# Designing a minibinder against a Phycisphaerae protein

The target is the phospholipase/carboxylesterase/thioesterase domain-containing protein from Phycisphaerae bacterium.

Target sequence: MPANRLSGCYPVGLMTSNLEFISKPPIQESTATPPILVLFHGYGANMHDLIGLSDIMDPRLKIIAAQAPIDLGPHGMPGGRAWFHLHQDERGEIRYDQETAFQCIDIAAEFIDQHSGDSESAAPGVLAMGFSQGAMIAHALLLQQKAKLDGIAACSGRLVEEMFRDGMGNSECVPENMPILLTHGSLDPLIPIQNGHALRDFYASTPAQLTWVEEPIGHGIGPRSAEALSNWSRSAVDRILG

Starting binder: MDYSKFKISEEDRKILEEYGTEEQFELVEEQVDYLLEKKTKHFFLFTMENLKFIYSGGELRVYLLQ

Backbone model:
């Protein structure tokens, strides 16, 4: 049996064909099976990067920080993980490996399903949050309908065409009034701000409850974005628990 | 940099002092000052050149990239 299904507040779960993770129970009880928030870290990071967000998210959430499946240790990044591979094309442009990009979406969806409970103990709602490469996962899960999500928060992301068989995702996949938070540093040298603006404009055309936060930082989640994450999580849980 | 405003391990402090730039120091101080002034939720994460900074629980952690 994979050890992660027996995990408590602190233990790192280890699953044979599934992702490692850190799980934190809700601070405030609300339902027998709590709503969950799954955190997707960025390229070269690991499941420890975003877990500190548990201190600022709605206290009714069970927080689950997933460890990406690709070990970057052999590539000179000890302790670093990735959801999908990067490579440079002939012009030196960073490209995302399509094979691992498709695979990671299915893996992330399976991970969410595994943690959402069964028909007798299902979580009342599922939220996803991601930063950088992890934000790209959150978008793909929603727009490809790979997971039934009740909201997403995506920080410093972009749509990755390598993750979509038919171009960008379909705006029809976005449920009415879904709480969607997008944040982006206006000075981001890795994922330029126009990628954030494109995402904002895309979701603005949907019936989602969209919140956009732009702050004068580089690649990251600044304090203004962190405050928005806290507010988004509370609003999302209020909507789930109704 | 004013280390009285946050916790930092000796190891992370050495990384910051050895590899950090003035621009990185200014950014970190600006974000910490903002958090302290606004008394808002204490978290930030950003990467800048050779360093990654994660602030949570009143502690600044510093990672040397690559």
């Amino acid at each position: 049996m994979p050890a992660n299904r027996l995990s408590g507040c602190y233990p790192v779960g280890l699953m044979t064909s599934n992702l490692e993770f850190i799980s934190k129970p809700p601070i405030q009880e609300s339902t027998a099976t709590p709503p969950i928030l799954v955190l997707f870290h960025g390229y070269g990071a690991n499941m420890h990067d975003l877990i500190g967000l548990s201190d600022i998210m709605d206290p009714r959430l069970k927080i689950i920080a997933a460890q990406a499946p690709i070990d970057l240790g052999p590539h000179g990044m000890p302790g670093g993980r990735a959801w999908f591979h990067l490579h440079q094309d002939e012009r030196g442009e960073i490209r995302y490996d399509q094979e691992t990009a498709f695979q990671c979406i299915d893996i992330a969806a399976e991970f969410i399903d595994q943690h959402s409970g069964d028909s007798e103990s299902a979580a009342p709602g599922v939220l996803a949050m991601g930063f950088s490469q992890g934000a790209m996962i959150a978008h793909a899960l929603l727009l490809q309908q790979k997971a039934k999500l009740d909201g997403i928060a995506a920080c410093s992301g972009r749509l990755v065409e390598e993750m979509f068989r038919d171009g960008m995702g379909n705006s029809e996949c976005v449920p009415e009034n879904m709480p969607i938070l997008l944040t982006h540093g206006s000075l981001d040298p890795l994922i330029p701000i126009q990628n954030g603006h494109a995402l904002r404009d895309f979701y603005a055309s949907t019936p989602a409850q969209l919140t956009w936060v732009e702050e004068p930082i580089g690649h990251g989640i600044g304090p203004r974005s962190a405050e928005a994450l806290s507010n988004w999580s509370r609003s999302a849980v209020d909507r789930i628990l109704g | 940099m004013d280390y009285s405003k946050f916790k930092i391990s000796e190891e992370d402090r050495k990384i910051l002092e050895e590899y950090g730039t003035e621009e990185q120091f200014e950014l970190v101080e600006e974000q910490v000052d903002y958090l302290l002034e606004k008394k808002t939720k204490h978290f930030f994460l950003f990467t800048m050149e050779n360093l990654k900074f994660i602030y949570s629980g009143g502690e600044l952690r510093v990672y040397l990239l690559q």

Every structure and every change in binding described here is a computer prediction, with no laboratory measurement behind it.

## Leu35→Ile + Phe43→Leu

What happens when two hydrophobic binder residues are traded for other hydrophobic ones, Leu35→Ile + Phe43→Leu? The variant comes out about level in the prediction, and the starting design remains the incumbent, the best so far.

In the binder's second helix, Ile35 rests against target Pro223 as leucine does. In its first strand, Phe43 spans target Gly52, Leu53, Ile56, Ile221 and Ala226, whereas the smaller Leu43 reaches only Leu53 and Ala226. New contacts elsewhere, including with target Ile217, may offset the loss.

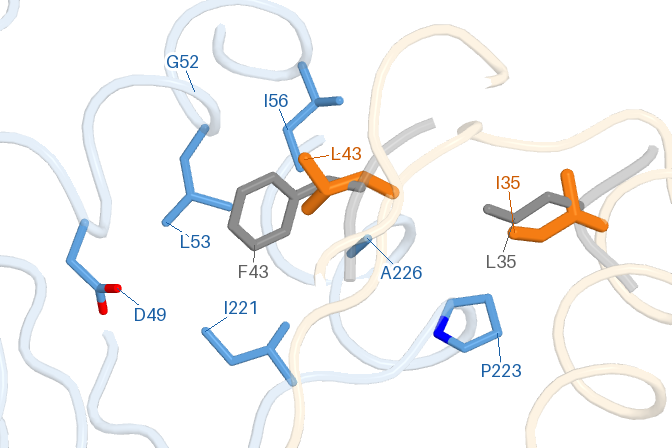
Phe43→Leu and Leu35→Ile, with old side chains in gray, new ones in orange, and target residues including Leu53, Pro223 and Ala226 in blue. Each close-up shows one of several predicted models, with close polar atoms joined by dashes; the text counts only contacts that most of the models share.

## Gln31→Lys

How does a positive charge in the second helix fare, through Gln31→Lys? It comes out far behind in the prediction.

Binder Gln31 lies against target Pro223, but the variant adopts a different pose in which Lys31 only grazes target Asp166 and Met168. Repulsion from target Arg224, next to that proline, is a plausible cause.

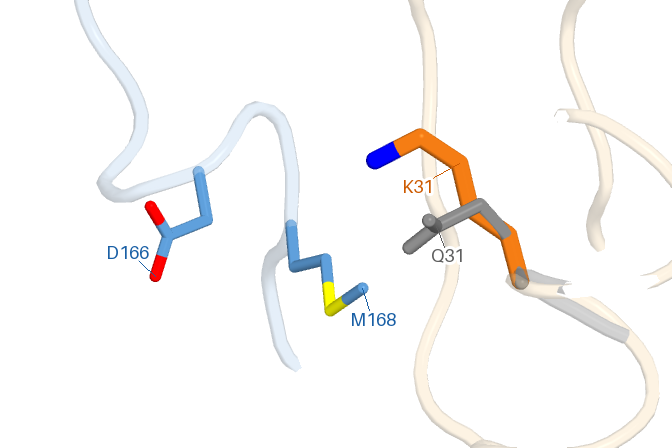
Gln31→Lys with target Asp166 and Met168, the old binder superimposed on the new pose.

## Leu45→Asn

What does the polar substitution Leu45→Asn do in the first strand? The prediction puts it far behind the incumbent.

The backbone hydrogen bond to target Ile221 survives, but the side chain gives up packing against target Phe131 for a hydrogen bond to target Asp49. That bond, which competes with water, seems poor compensation for lost hydrophobic contact.

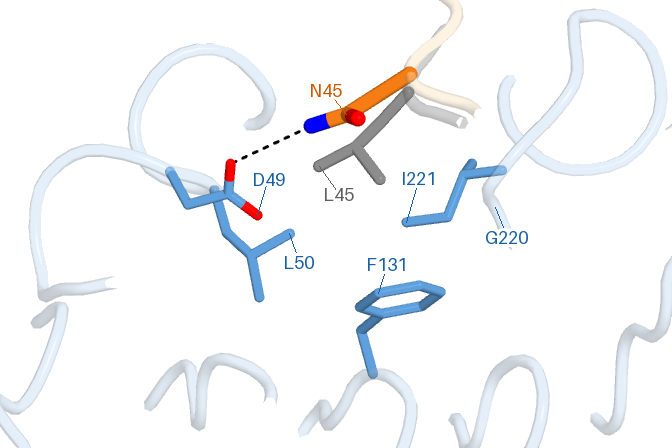
Leu45→Asn with target Asp49, Phe131 and Ile221.

## Phe43→Gln + Lys52→Gln

What if each of the first two strands receives a glutamine, Phe43→Gln + Lys52→Gln? This variant lands far behind in the prediction.

The mutations remove the ring covering the target's patch around Leu53 and the charge paired with target Asp49. The binder can no longer be placed reliably, so there are no new contacts to interpret.

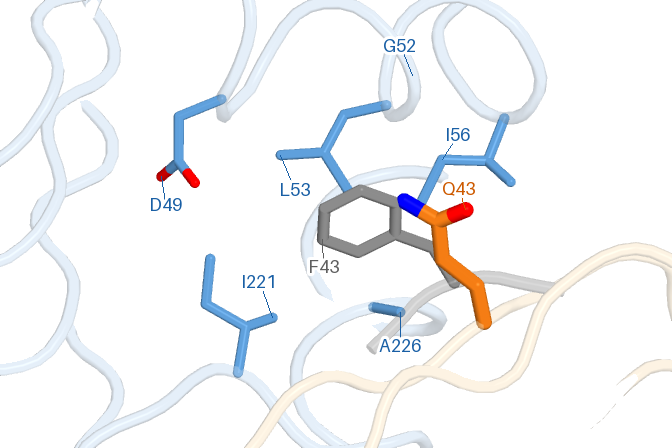
Phe43→Gln with target Leu53, Ile56, Ile221 and Ala226.

## Lys52→Gln

And Lys52→Gln by itself? It comes out behind in the prediction, though less so than the pair.

In the binder's second strand, a salt bridge to target Asp49 becomes a hydrogen bond, and binder Gln31 also leaves target Pro223. The aspartate appears to favor a charged partner. The milder setback suggests that Phe43→Gln adds its own harm in the pair.

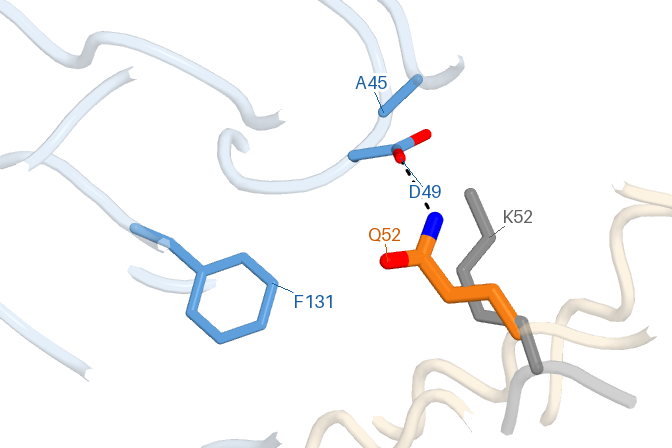
Lys52→Gln with target Ala45, Asp49 and Phe131.

## Lys41→His + Leu45→Tyr

Where do two new rings, Lys41→His + Leu45→Tyr, leave the design? They leave it behind the incumbent in the prediction.

In a binder loop, His41 exchanges target Ile56 for Glu227 and adds a hydrogen bond to target Ser230. Binder Tyr45 keeps leucine's contacts, reaches target Leu50 and hydrogen-bonds to target Asp49. These richer contacts do not explain the decline, and neither mutation can be singled out.

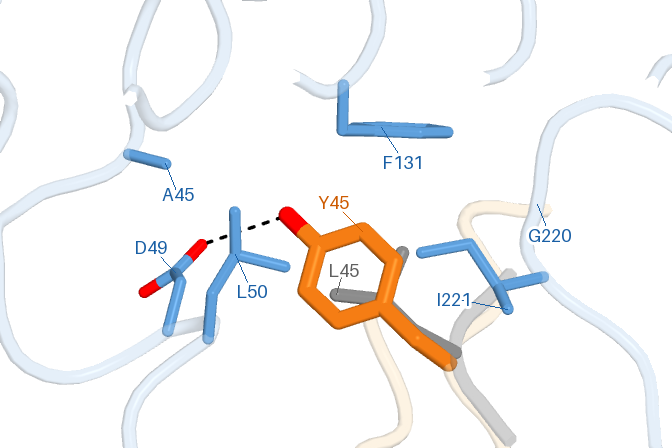
Leu45→Tyr with target Asp49, Leu50 and Phe131.

## Leu35→Ala

Does trimming the helix with Leu35→Ala matter? In the prediction, variant and incumbent come out roughly even.

Binder Ala35 loses target Pro223 and finds no lasting partner, while binder Lys41 shifts from target Ile56 to Asp55. Leucine's contact therefore looks dispensable in this design.

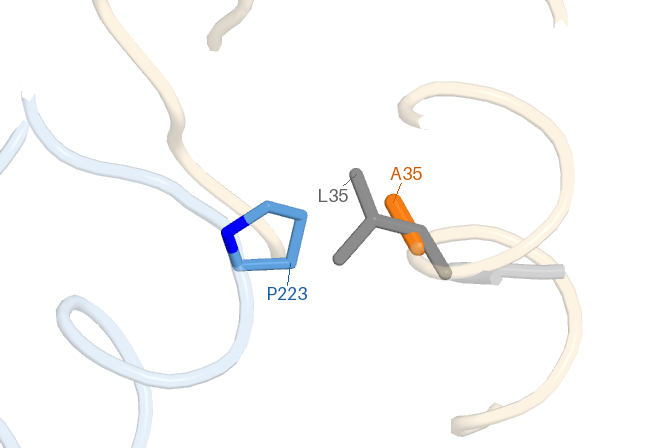
Leu35→Ala with target Pro223.

## Phe43→His + Leu45→Met

How does the first strand respond to Phe43→His + Leu45→Met? The pair falls far behind in the prediction.

Of phenylalanine's broad patch, the smaller, more polar His43 retains only target Leu53. Binder Met45 keeps the backbone bond to target Ile221 but loses target Phe131. Thinner hydrophobic packing is the likely cost, though each mutation's share is unknown.

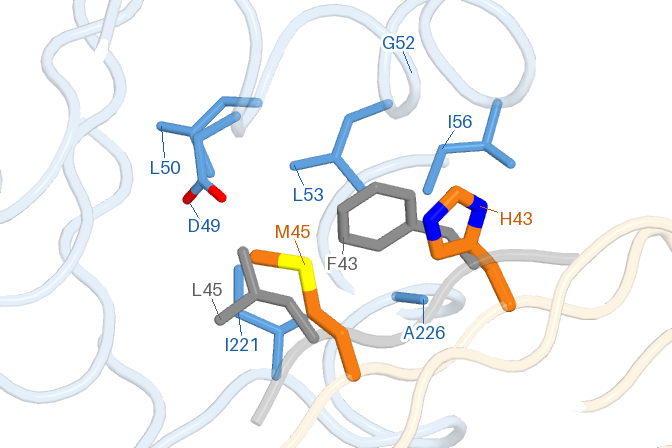
Phe43→His and Leu45→Met with target Leu53, Ile56 and Ile221.

## Phe44→Tyr

What difference does one hydroxyl make, in Phe44→Tyr? The variant comes out behind in the prediction.

This first-strand ring moves from target Gly222 to Pro223. Glycine lets a flat ring approach the backbone closely, and the hydroxyl may disturb that fit.

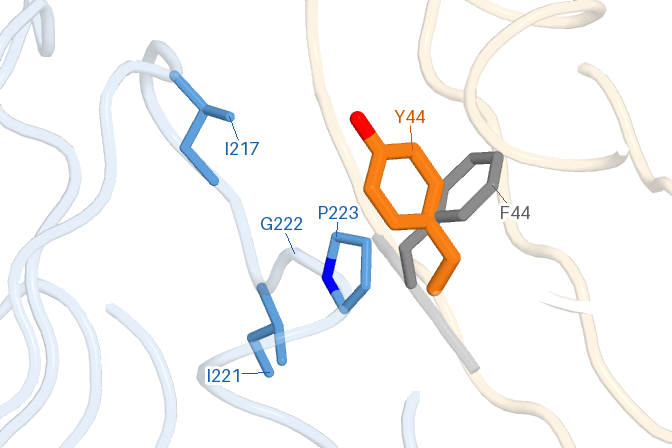
Phe44→Tyr with target Gly222 and Pro223.

## His42→Ile + Leu45→Tyr

What if the tyrosine returns with a different partner, as His42→Ile + Leu45→Tyr? The prediction places the variant far behind.

Binder His42, in the loop, only brushes target Ile56, yet the variant has no dependable placement, so contacts cannot explain the drop. Both variants carrying Tyr45 trail, but neither isolates it.

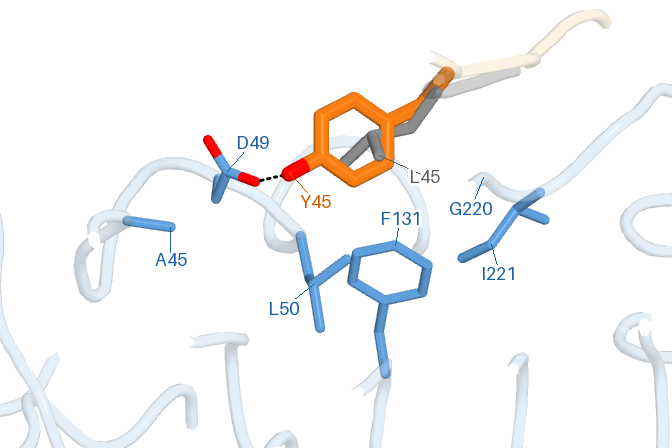
Leu45→Tyr with target Asp49, Phe131 and Ile221.

## Thr47→Glu

How does a longer, acidic side chain fare in the first strand, with Thr47→Glu? It comes out ahead in the prediction, and the variant becomes the incumbent.

Binder Glu47 preserves the backbone hydrogen bond to target His219 and now packs against that residue too. Neighboring binder Phe46 gains target Ile217 and Gly222. No salt bridge appears for Glu47, so the benefit may come from longer reach and a better seated strand.

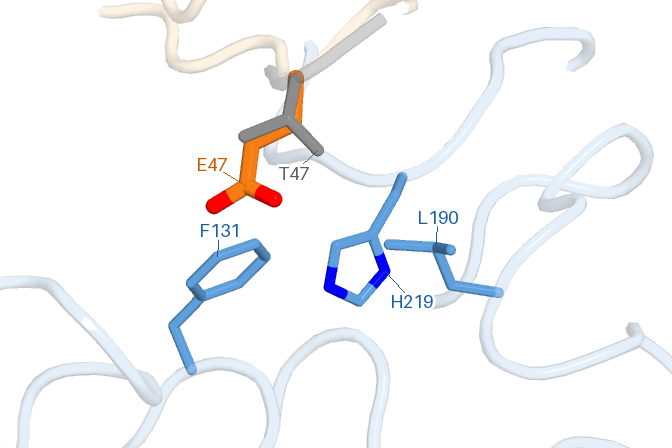
Thr47→Glu with target Phe131, Leu190 and His219.

## Gln31→Glu + Lys41→Pro

With Glu47 in place, what follows from Gln31→Glu + Lys41→Pro? The variant moves ahead in the prediction, and both mutations are carried forward.

Binder Glu31 stays against target Pro223 and adds a salt bridge to target Arg224. In the loop, Lys41 sits near the similarly charged target Arg234; Pro41 removes that pairing, keeps target Ile56 and adds Glu227. Binder Tyr34, Phe43 and Phe44 also gain packing. Better charge matching would fit the earlier Lys31 result, but the credit belongs to the pair.

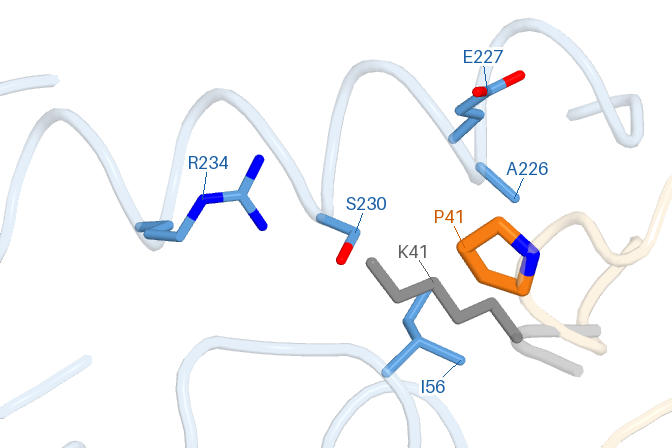
Lys41→Pro with target Ile56, Glu227 and Arg234.

## Leu35→Ile

What does Leu35→Ile do alone on this incumbent? It comes out ahead in the prediction and is kept.

Both side chains touch target Pro223, so the contacts do not explain the gain. Since alanine matches leucine in the starting design, leucine may contribute little, while isoleucine's different branching may fit the proline better.

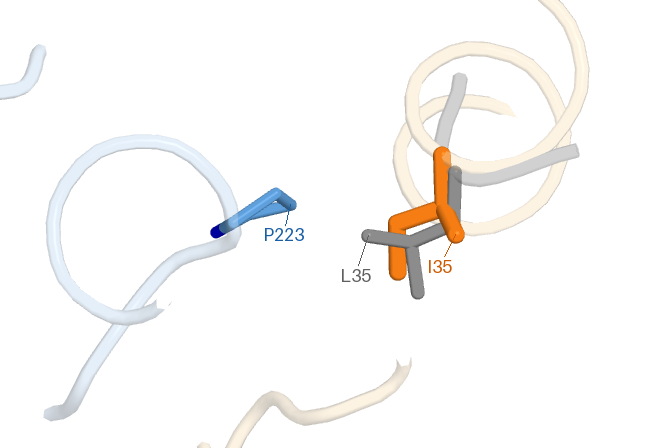
Leu35→Ile with target Pro223.

## Phe43→Leu

Now that Ile35 is present, what about Phe43→Leu? The variant drops far behind in the prediction.

Without the ring spanning target Leu53, Ile56 and Ile221, the binder has no trustworthy pose; leucine may be too small for that patch. Yet Ile35 and Leu43 together come out level in the starting design, so tolerance apparently depends on the rest of the sequence.

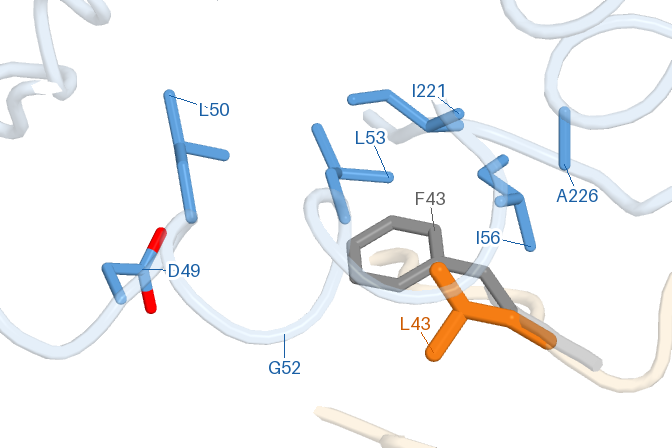
Phe43→Leu with target Gly52, Leu53, Ile56, Ile221 and Ala226.

## Tyr34→Ala

What comes of a smaller helix residue, Tyr34→Ala? The prediction has it behind the incumbent.

Tyrosine lies against target Pro223 and Arg224, and alanine holds neither. Binder Ile35, Phe43 and Phe44 lose packing too, despite new hydrogen bonds elsewhere to target Asp55 and His48. The ring may help seat its neighbors.

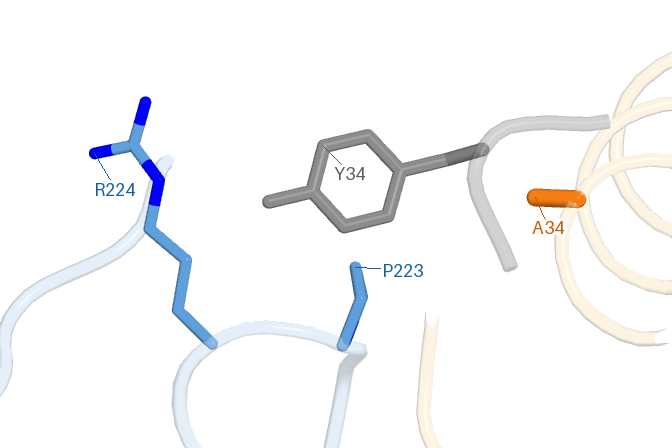
Tyr34→Ala with target Pro223 and Arg224.

## Ile54→Met

How does the second strand take Ile54→Met? This variant comes out behind in the prediction.

Either residue touches target Asp49, so the contacts leave the result unexplained. Isoleucine's general preference for strands, compared with flexible methionine, may matter.

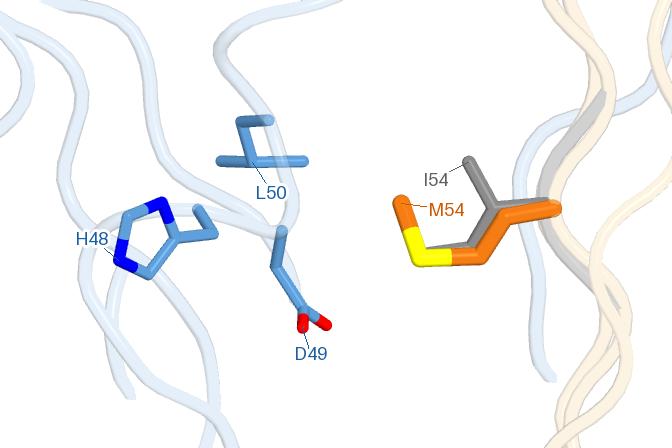
Ile54→Met with target His48, Asp49 and Leu50.

## The resulting design

The best design carries Gln31→Glu + Leu35→Ile + Lys41→Pro + Thr47→Glu. It comes out far ahead of the start in the prediction, with a confidently modelled interface.

Final binder: MDYSKFKISEEDRKILEEYGTEEQFELVEEEVDYILEKKTPHFFLFEMENLKFIYSGGELRVYLLQ

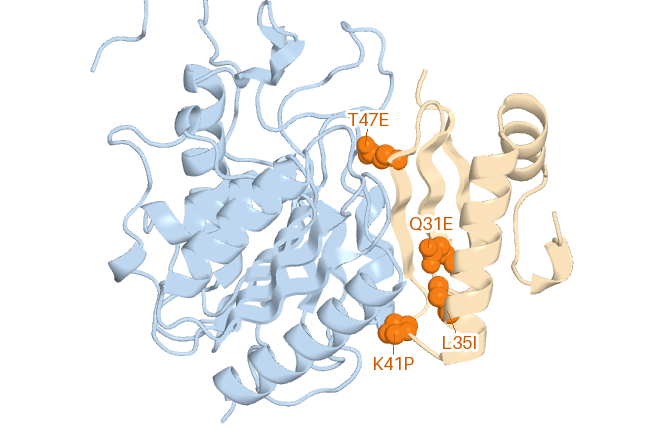
The whole final complex, with the target in pale blue, the binder in pale orange and side chains that differ from the start as orange spheres.

## What does this target want from a binder?

The predictions favor a strand whose backbone, at binder positions 45 and 47, hydrogen-bonds to target Ile221 and His219. Along it, they favor Phe43 across the hydrophobic patch around target Leu53, Phe44 and Phe46 by target Gly222, Leu45 against target Phe131, and the long Glu47 against target His219.

In the binder's helix, they favor aromatic Tyr34 and branched Ile35 against target Pro223. Acidic Glu31 and uncharged Pro41 are favored together, although the salt bridge to target Arg224 does not show in the final model. Opposite target Asp49, the preferred binder residues are positive Lys52 and branched Ile54.

The predictions argue against lysine at binder position 31, shrinking 34 or 43, making 43 through 45 more polar, and neutralizing 52. Extra hydrogen bonds alone are a poor guide to predicted binding, and even conservative mutations deserve rechecking once the surrounding sequence changes.